Mutations in a minibinder against a PgdA/CDA1 family deacetylase

The target was a bacterial peptidoglycan/xylan/chitin deacetylase of the PgdA/CDA1 family.

Target sequence: MNARDLIGYGIHPPHPRWPDNARVAVQFVLNVEEGAESCILNGDTCSEAYLHELPGRASRANERDLSVESMYEYGSRAGVWRILRLFSERELTLTAFAAGRALELNPEIGRVLAEAGHEVAGHGYRWLDYRNIPEDEERRHIVLTIETIERHCGLRPVGWYTGRGSCNTRRLVRETGELLYSSDAYNDDLPYWLDGSPPHLVIPYTLVNNDVRYLLPNGFASGDDFFRSRLCENSKSVFL

Starting binder sequence: PTIINIQPFKADDDNDPDSDPAEDLAAMNKISQMFLAGGVSEEEAQELIDELSKTLNLEDDPKFKKFLEFVYEIAQSL

Structure prediction before any mutation:
């Protein structure tokens, strides 16, 4: 029951007044999803077909796709550590959007995130399209994700991002009473508040600065395509 | 696949009535996208960072230059 707001801040967006008179606030988001994707070993009915490097590879009903699984494994086995090392070397923190199941399958990620003082926000229990997930199951997944993050990282999350949510996602996230912000929006250059008790902060997610674009079938074919692109949408978020 | 997202939010300059943070953010996003796409040498990256800093009147903000250099390092790690 979410009405559209095509107005937002309108013609005169507010000055955000970042802390310490900063001119730019930056949120680095690391998605920790590997292992939570569609996979027969998790009891799913098909293999994962989203965001892999084999263009045109269709989902396989009741069959594992070992090539796709291998590509996802790289992120959990190597990629995450390369990124976390870079941040450690610079004494910078990031926000991890972590799927609960991914943390269960590689618990060292959660331990290192916690020890380094990174924020951990919920990214669903599984990394799936929740449109086909019954509302009561989506609610259970939200609770389970919060509990799993607490177990592996030592703190309950205050942020949330499903990505491929349902029409119920925003309401269910807000009903927890403990998720202070969510990023399941792509619609503004600045964070904004939703009315309610409690009020809810929306920190829009910036798809254009996500490296996944170069994995999609219609991604950039060459450097020329990239340079001519007018993907001037949208950069956002108060750093928490 | 390892996925990282970079979300900058630039404040308007209270003392510059011509400041347009949406245009500034669009320019920063284009540079970030160029780095993430690859094929940009270190020399090209530095030239782009310098040109963007000049265009955005951020030449006196050392954190901004370090931010873009760090984005380039992230891209080279992927």
């Amino acid at each position: 029951m979410n009405a559209r707001d095509l107005i937002g801040y309108g013609i005169h967006p507010p000055h955000p007044r970042w802390p310490d008179n900063a001119r730019v606030a930056v949120q680095f988001v690391l998605n920790v999803e590997e292992g939570a994707e569609s996979c027969i070993l998790n009891g799913d009915t098909c293999s994962e077909a989203y965001l892999h490097e084999l263009p045109g590879r269709a989902s396989r009903a009741n069959e594992r796709d070992l090539s796709v699984e291998s590509m996802y494994e790289y992120g959990s086995r190597a990629g995450v550590w390369r990124i976390l090392r870079l941040f450690s070397e610079r004494e910078l923190t990031l926000t991890a959007f972590a799927a609960g199941r991914a943390l269960e399958l590689n618990p060292e990620i959660g331990r290192v995130l916690a020890e380094a003082g990174h924020e951990v926000a919920g990214h669903g229990y599984r990394w799936l399209d929740y449109r086909n997930i019954p509302e009561d199951e989506e609610r259970r997944h939200i609770v389970l994700t919060i509990e799993t993050i607490e177990r592996h990282c030592g703190l309950r999350p205050v942020g949330w991002y499903t990505g491929r949510g349902s029409c119920n996602t925003r309401r269910l996230v807000r009903e927890t009473g403990e998720l202070l912000y969510s990023s399941d929006a792509y619609n503004d250059d600045l964070p904004y508040w939703l009315d309610g008790s409690p009020p809810h902060l929306v920190i829009p997610y910036t798809l254009v600065n996500n490296d996944v674009r170069y994995l999609l079938p219609n991604g950039f074919a060459s450097g020329d395509d990239f340079f001519r692109s007018r993907l001037c949408e949208n950069s956002k978020s108060v750093f928490l | 696949p390892t996925i990282i997202n970079i979300q900058p939010f630039k404040a308007d300059d209270d003392n510059d009535p011509d400041s347009d943070p949406a245009e500034d953010l669009a320019a920063m996003n284009k540079i970030s996208q160029m780095f993430l796409a690859g094929g940009v040498s270190e020399e090209e990256a530095q030239e782009l960072i310098d040109e963007l800093s000049k265009t955005l009147n951020l030449e006196d903000d050392p954190k901004f230059k370090k931010f873009l250099e760090f984005v380039y390092e992230i891209a080279q790690s992927l």

All structures and binding effects described here were inferred by computation, and none was measured.

The first mutant carried histidine in place of Ile3, on the binder's strand, and methionine in place of Lys30, in its first helix, and scored level with the starting design. His3 kept isoleucine's contacts with target Asn31 and Val212 and added a side-chain hydrogen bond to Asn31, while position 30 made no lasting contact. The pose shifted, bringing binder Pro1 against target Leu51 and Trp127, and binder Thr2 against target Gly75. The starting design remained the current lead.

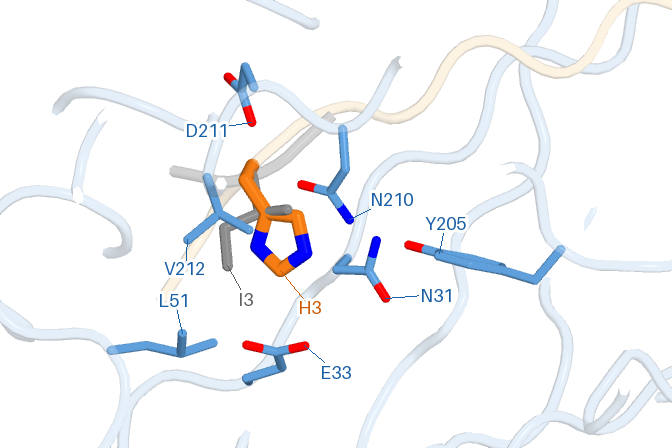
Histidine in place of Ile3, with the old side chain gray, the new one orange, and target residues including Asn31 and Val212 blue. Each close-up shows one of several predicted models, with close polar atoms joined by dashes; only those that persist from model to model count as bonds in the text.

With tyrosine in place of Ile4 and isoleucine in place of Lys30, predicted affinity was lower. Ile4 had rested against target Phe87, and the mutant could not be placed reliably. Tyrosine may have been too bulky there, although the two mutations were not separated.

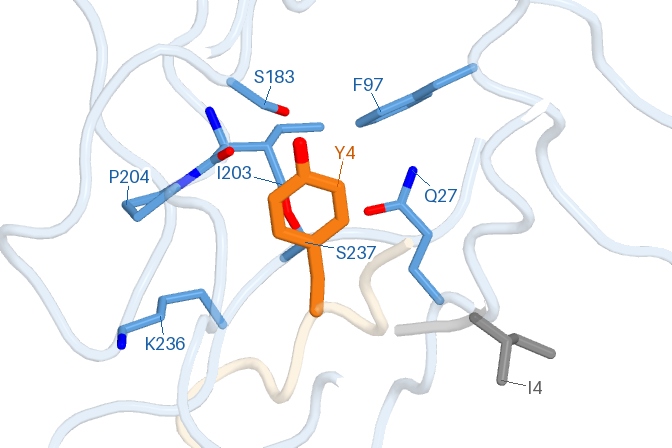
Tyrosine in place of Ile4, laid onto the earlier design's pose, with target Gln27, Phe97 and Ile203.

Tyrosine in place of Phe70, in the third helix, was predicted to be harmless. Phenylalanine had touched target Phe28, Leu86, Phe87, Arg90 and Leu92, whereas the more polar ring kept only Arg90 and Leu92. A shift in pose brought binder Ile4 onto target Leu30, perhaps offsetting the loss.

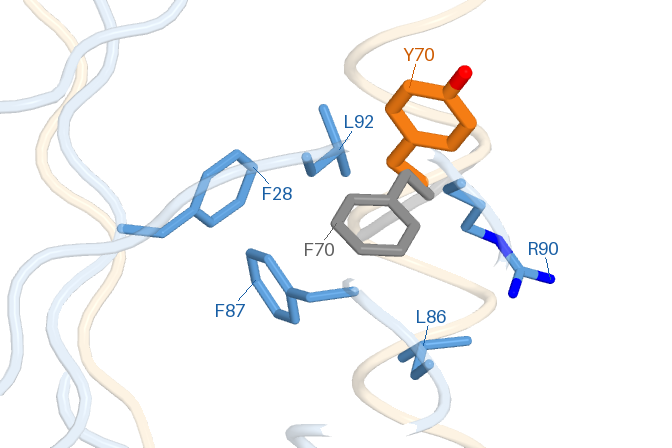
Tyrosine in place of Phe70, with target Phe28, Leu86, Phe87, Arg90 and Leu92.

Tyrosine in place of Asp61 and threonine in place of Glu73 left predicted affinity about the same. In a shifted pose, loop residue Tyr61 packed against and hydrogen-bonded to target Arg23, which aspartate had only grazed. The short, neutral Thr73 gave up the third helix's salt bridge to target Arg90, so gain and loss may have cancelled.

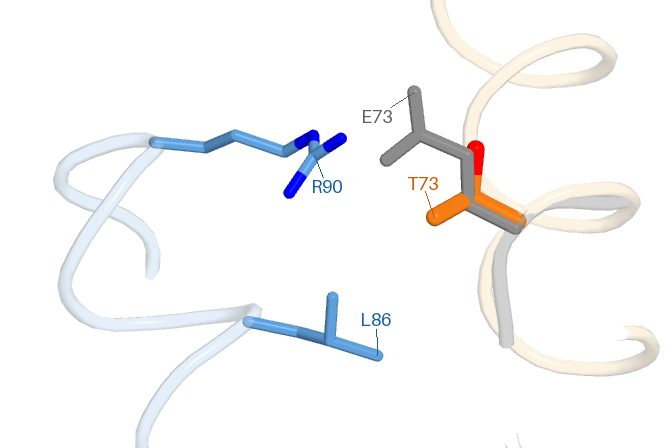
Threonine in place of Glu73, with target Leu86 and Arg90.

A mutant with two loop mutations, isoleucine in place of Thr2 and tyrosine in place of Asn57, scored alongside the current lead. The pose moved, and Ile2 extended threonine's contact with target Gly79 to Leu30, Gly75 and Val80. Position 57 lost its backbone hydrogen bond to target Arg23, and the wider nonpolar contact brought no net benefit.

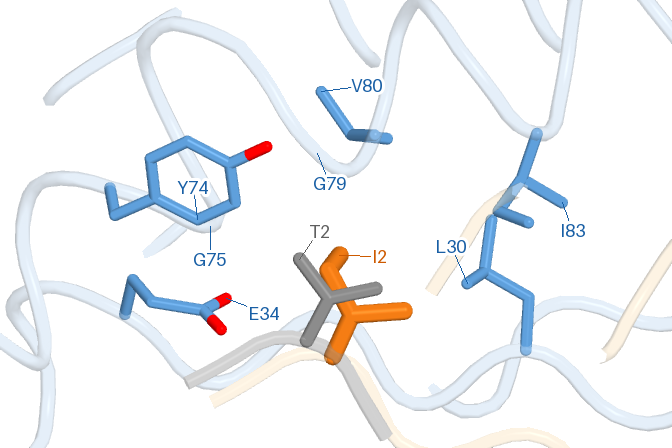
Isoleucine in place of Thr2, with target Leu30, Gly75, Gly79 and Val80.

Asparagine in place of Ile4, together with glutamate in place of Leu58, was predicted to be harmful. The original side chains had lain against target Phe87 and Arg23, respectively. Making them polar plausibly weakened that packing, but no dependable pose emerged and neither mutation was tested alone.

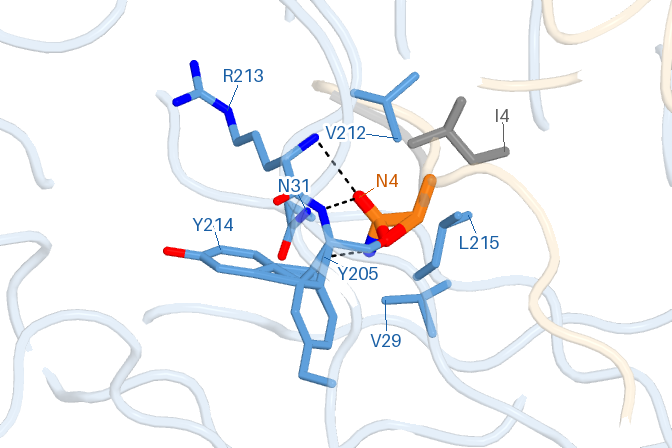
Asparagine in place of Ile4, with target Val29, Asn31, Tyr205 and Val212.

Serine in place of Met34, in the first helix, made no appreciable difference to predicted affinity. Neither residue engaged the target steadily, which probably explains the tolerance, although the pose shifted and binder Thr2 reached target Asn31.

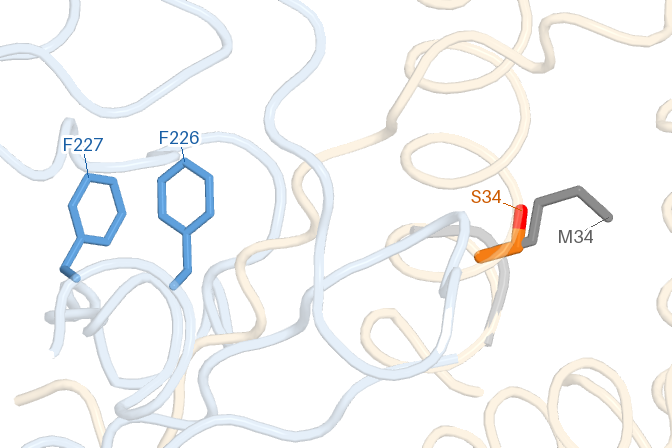
Serine in place of Met34, with target Phe226 and Phe227.

Serine in place of Ile3 scored above the starting design, and this mutant became the current lead. Ser3 retained the backbone pairing with target Asn31 and traded isoleucine's packing for hydrogen bonds to target Asn31 and Asn210. Binder Pro1 and Thr2 gained the same contacts as in the His3 mutant, which had also bonded to Asn31 without benefit. The likelier advantage was therefore a small hydroxyl side chain able to reach both target amides.

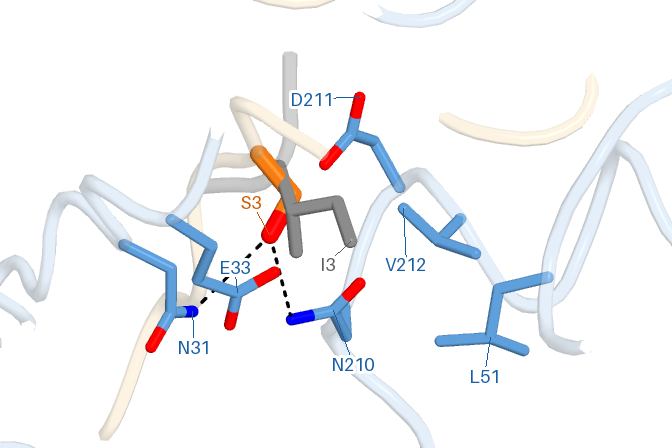
Serine in place of Ile3, with target Asn31, Asn210 and Val212.

Predicted affinity was lower with isoleucine in place of Asp60. This loop aspartate had formed a salt bridge with target Arg23, which a hydrocarbon side chain cannot do. The lost charge was a plausible cause, though the mutant's pose was too uncertain to confirm it.

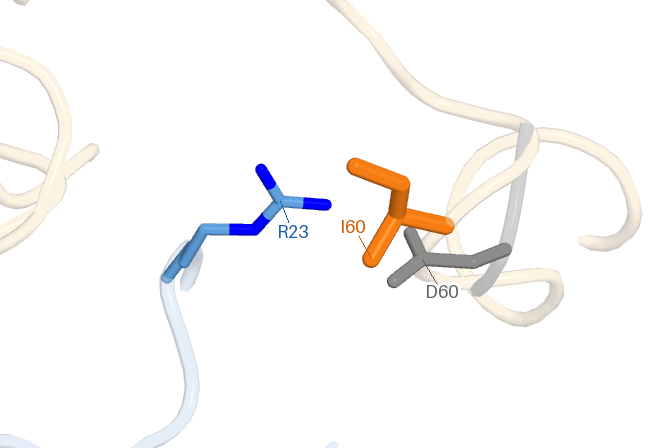
Isoleucine in place of Asp60, with target Arg23.

The mutant with isoleucine in place of Ser32 and leucine in place of Ile74 scored far above the current lead and replaced it. In the first helix, Ile32 packed against target Asn209, which serine had scarcely reached. In the third, Leu74 met the same hydrophobic target residues as before: Phe28, Leu86 and Phe87. Elsewhere, binder Leu36 gained contact with target Asp211 and binder Phe64 with target Val24, while binder Phe9 lost a backbone hydrogen bond to target Trp18. Better space filling at position 32, a better-fitting branch at 74, or both could account for the gain.

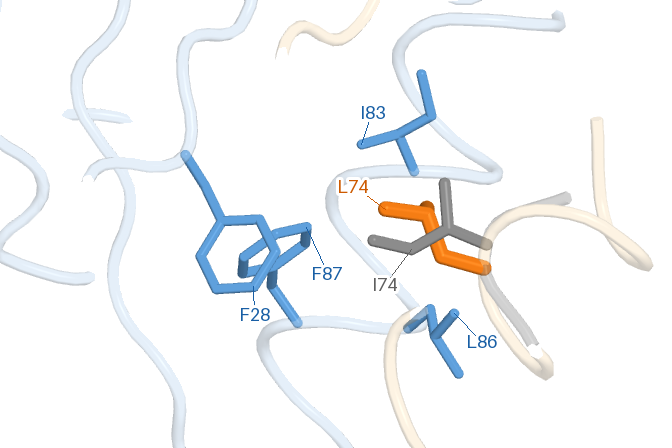
Leucine in place of Ile74, with target Phe28, Ile83, Leu86 and Phe87.

Leucine in place of Ala11, at the end of the strand, was predicted to be very harmful. It kept alanine's packing against target Pro16 and Arg23 and the backbone pairing with Arg23, and also reached target His15, while binder Gln7 lost its packing against target Thr206. These modest changes did not explain so large a drop, though the site may have had little room for a bigger side chain.

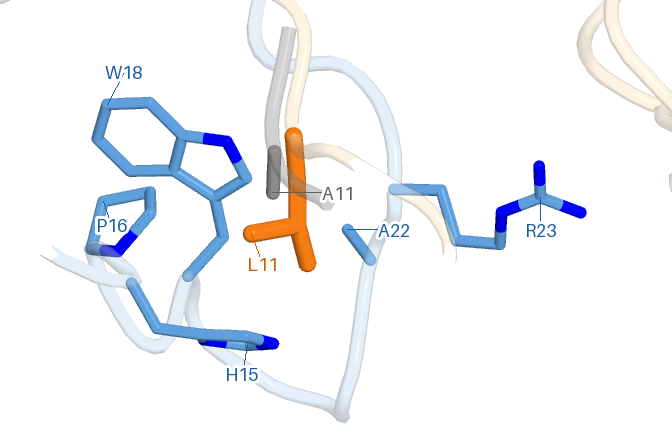
Leucine in place of Ala11, with target His15, Pro16, Trp18 and Arg23.

Glutamine in place of Ala22 and valine in place of Phe64 together scored below the current lead. Position 22, in the first helix, stayed at the margin of the interface near target Asp189. In the third helix, Val64 only brushed target Val24, against which the larger ring had packed. That loss was the more visible explanation, but it was not isolated.

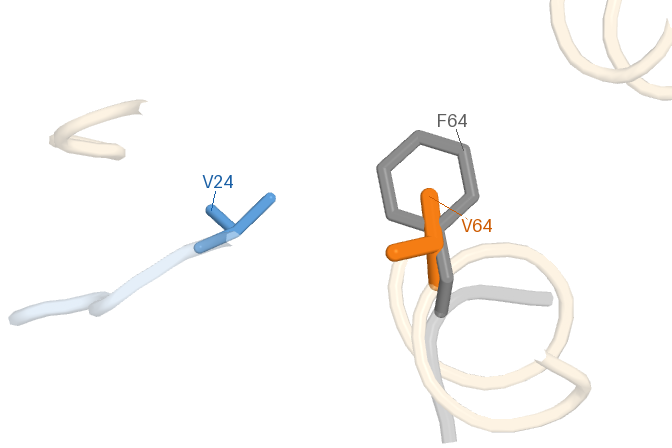
Valine in place of Phe64, with target Val24.

With isoleucine in place of Lys10 and proline in place of Asp12, predicted affinity was higher, and both mutations were carried into the current lead. Ile10 lay against target Val24 as lysine had, while Pro12 exchanged a backbone hydrogen bond to target His15 for packing against it. Binder Phe9, Ala11 and Asp14 gained hydrogen bonds to target Trp18, Arg23 and His15, respectively, and binder Asn57 lost its bond to Arg23. Isoleucine suits a strand and a nonpolar neighbor, and proline may have stiffened the following loop, so either could have contributed.

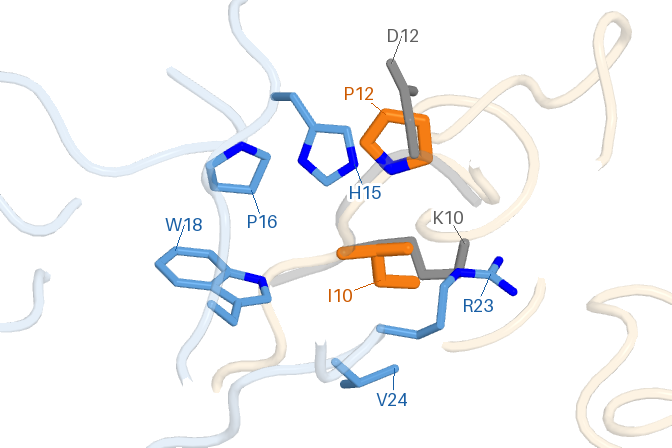
Isoleucine in place of Lys10 and proline in place of Asp12, with target His15, Trp18, Arg23 and Val24.

Histidine in place of Ile4, combined with leucine in place of Asp13, gave far lower predicted affinity. His4 added a side-chain hydrogen bond to target Asp211 but lost the hydrophobic contacts with target Leu30 and Phe87. In the loop, Leu13 still touched target Arg23 but could not keep the salt bridge. The bond from binder Ser3 to target Asn210 and the backbone pairing of binder Ile6 with target Asn209 also disappeared. Each mutation appeared to mismatch its surroundings, and their shares of the loss were unknown.

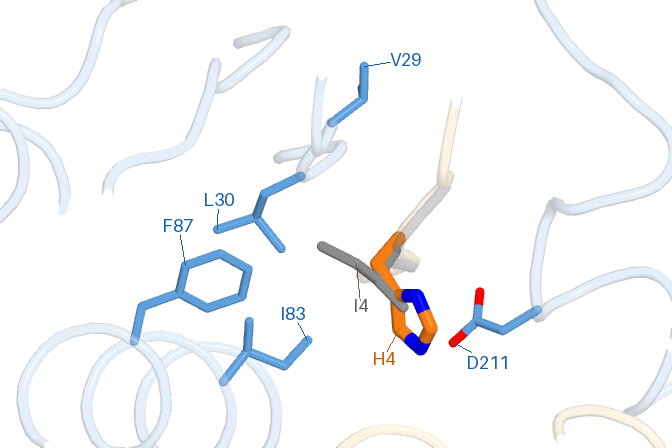
Histidine in place of Ile4, with target Leu30, Phe87 and Asp211.

Asparagine in place of Gln7 and phenylalanine in place of Leu36 were jointly predicted to be harmless, and the current lead was retained. The shorter amide preserved the strand's hydrogen bonds to target Gln27 and Thr206 but no longer packed against Thr206. In the first helix, Phe36 kept leucine's contacts with target Asn209, Asp211 and Tyr214 and added Asn210. Both replacements seemed to do much the same work as the originals.

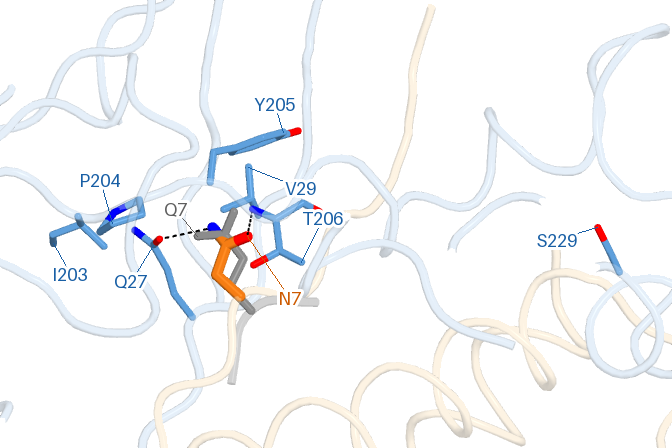
Asparagine in place of Gln7, with target Gln27, Tyr205 and Thr206.

A mutant bearing glycine in place of Pro1 and phenylalanine in place of Met28 scored below the current lead. The N-terminal proline had nestled against target Leu51, Tyr72 and Trp127, whereas glycine offered only a backbone hydrogen bond to target Glu33. Phe28, in the binder's first helix, kept methionine's contact with target Val24, but binder Phe64 lost its own. Removal of the proline ring or crowding around Val24 could have been responsible.

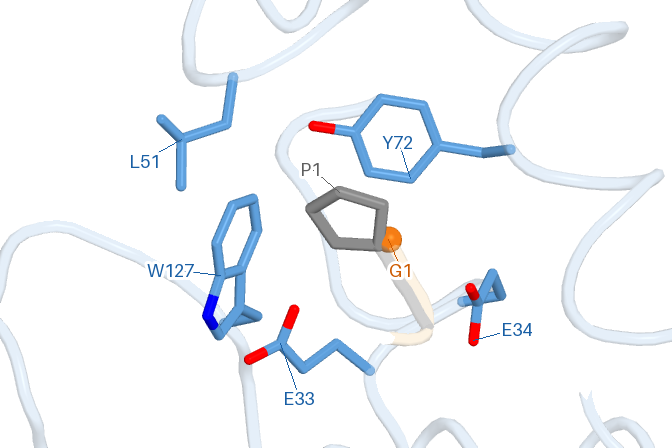
Glycine in place of Pro1, with target Glu33, Leu51, Tyr72 and Trp127.

The best design overall scored far above the starting binder and differed from it by Ser3, Ile10, Pro12, Ile32 and Leu74.

Final binder sequence: PTSINIQPFIAPDDNDPDSDPAEDLAAMNKIIQMFLAGGVSEEEAQELIDELSKTLNLEDDPKFKKFLEFVYELAQSL

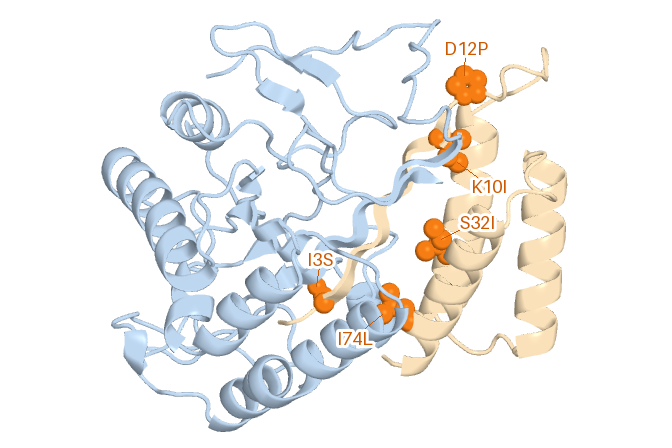
The final complex, with the target pale blue, the binder pale orange, and side chains that differ from the start as orange spheres.

The predictions favored a binder whose strand paired its backbone with target Asn31, Val29, Gln27, Ala25 and Arg23, through binder positions 3, 5, 7, 9 and 11. Along this stretch they favored proline at position 1 against the target's aromatic rings, a small hydrogen-bonding residue at 3, isoleucine at 4 facing target Leu30 and Phe87, an amide of either length at 7, and alanine at 11. Isoleucine at 10 and proline at 12 were favored as a pair. So were isoleucine at 32 and leucine at 74 in the helices, where an aromatic residue at 70 added packing and phenylalanine at 64 covered target Val24. Acidic residues at binder positions 13 and 60 appeared to suit target Arg23, although only Asp13 formed that salt bridge in the final model.

The predictions argued most directly against a bulky residue such as leucine at binder position 11 and a nonpolar one such as isoleucine at 60. On the weaker evidence of paired mutations, they also disfavored polar or aromatic residues at 4, removing the charge at 13, and shrinking the side chains at 1 and 64.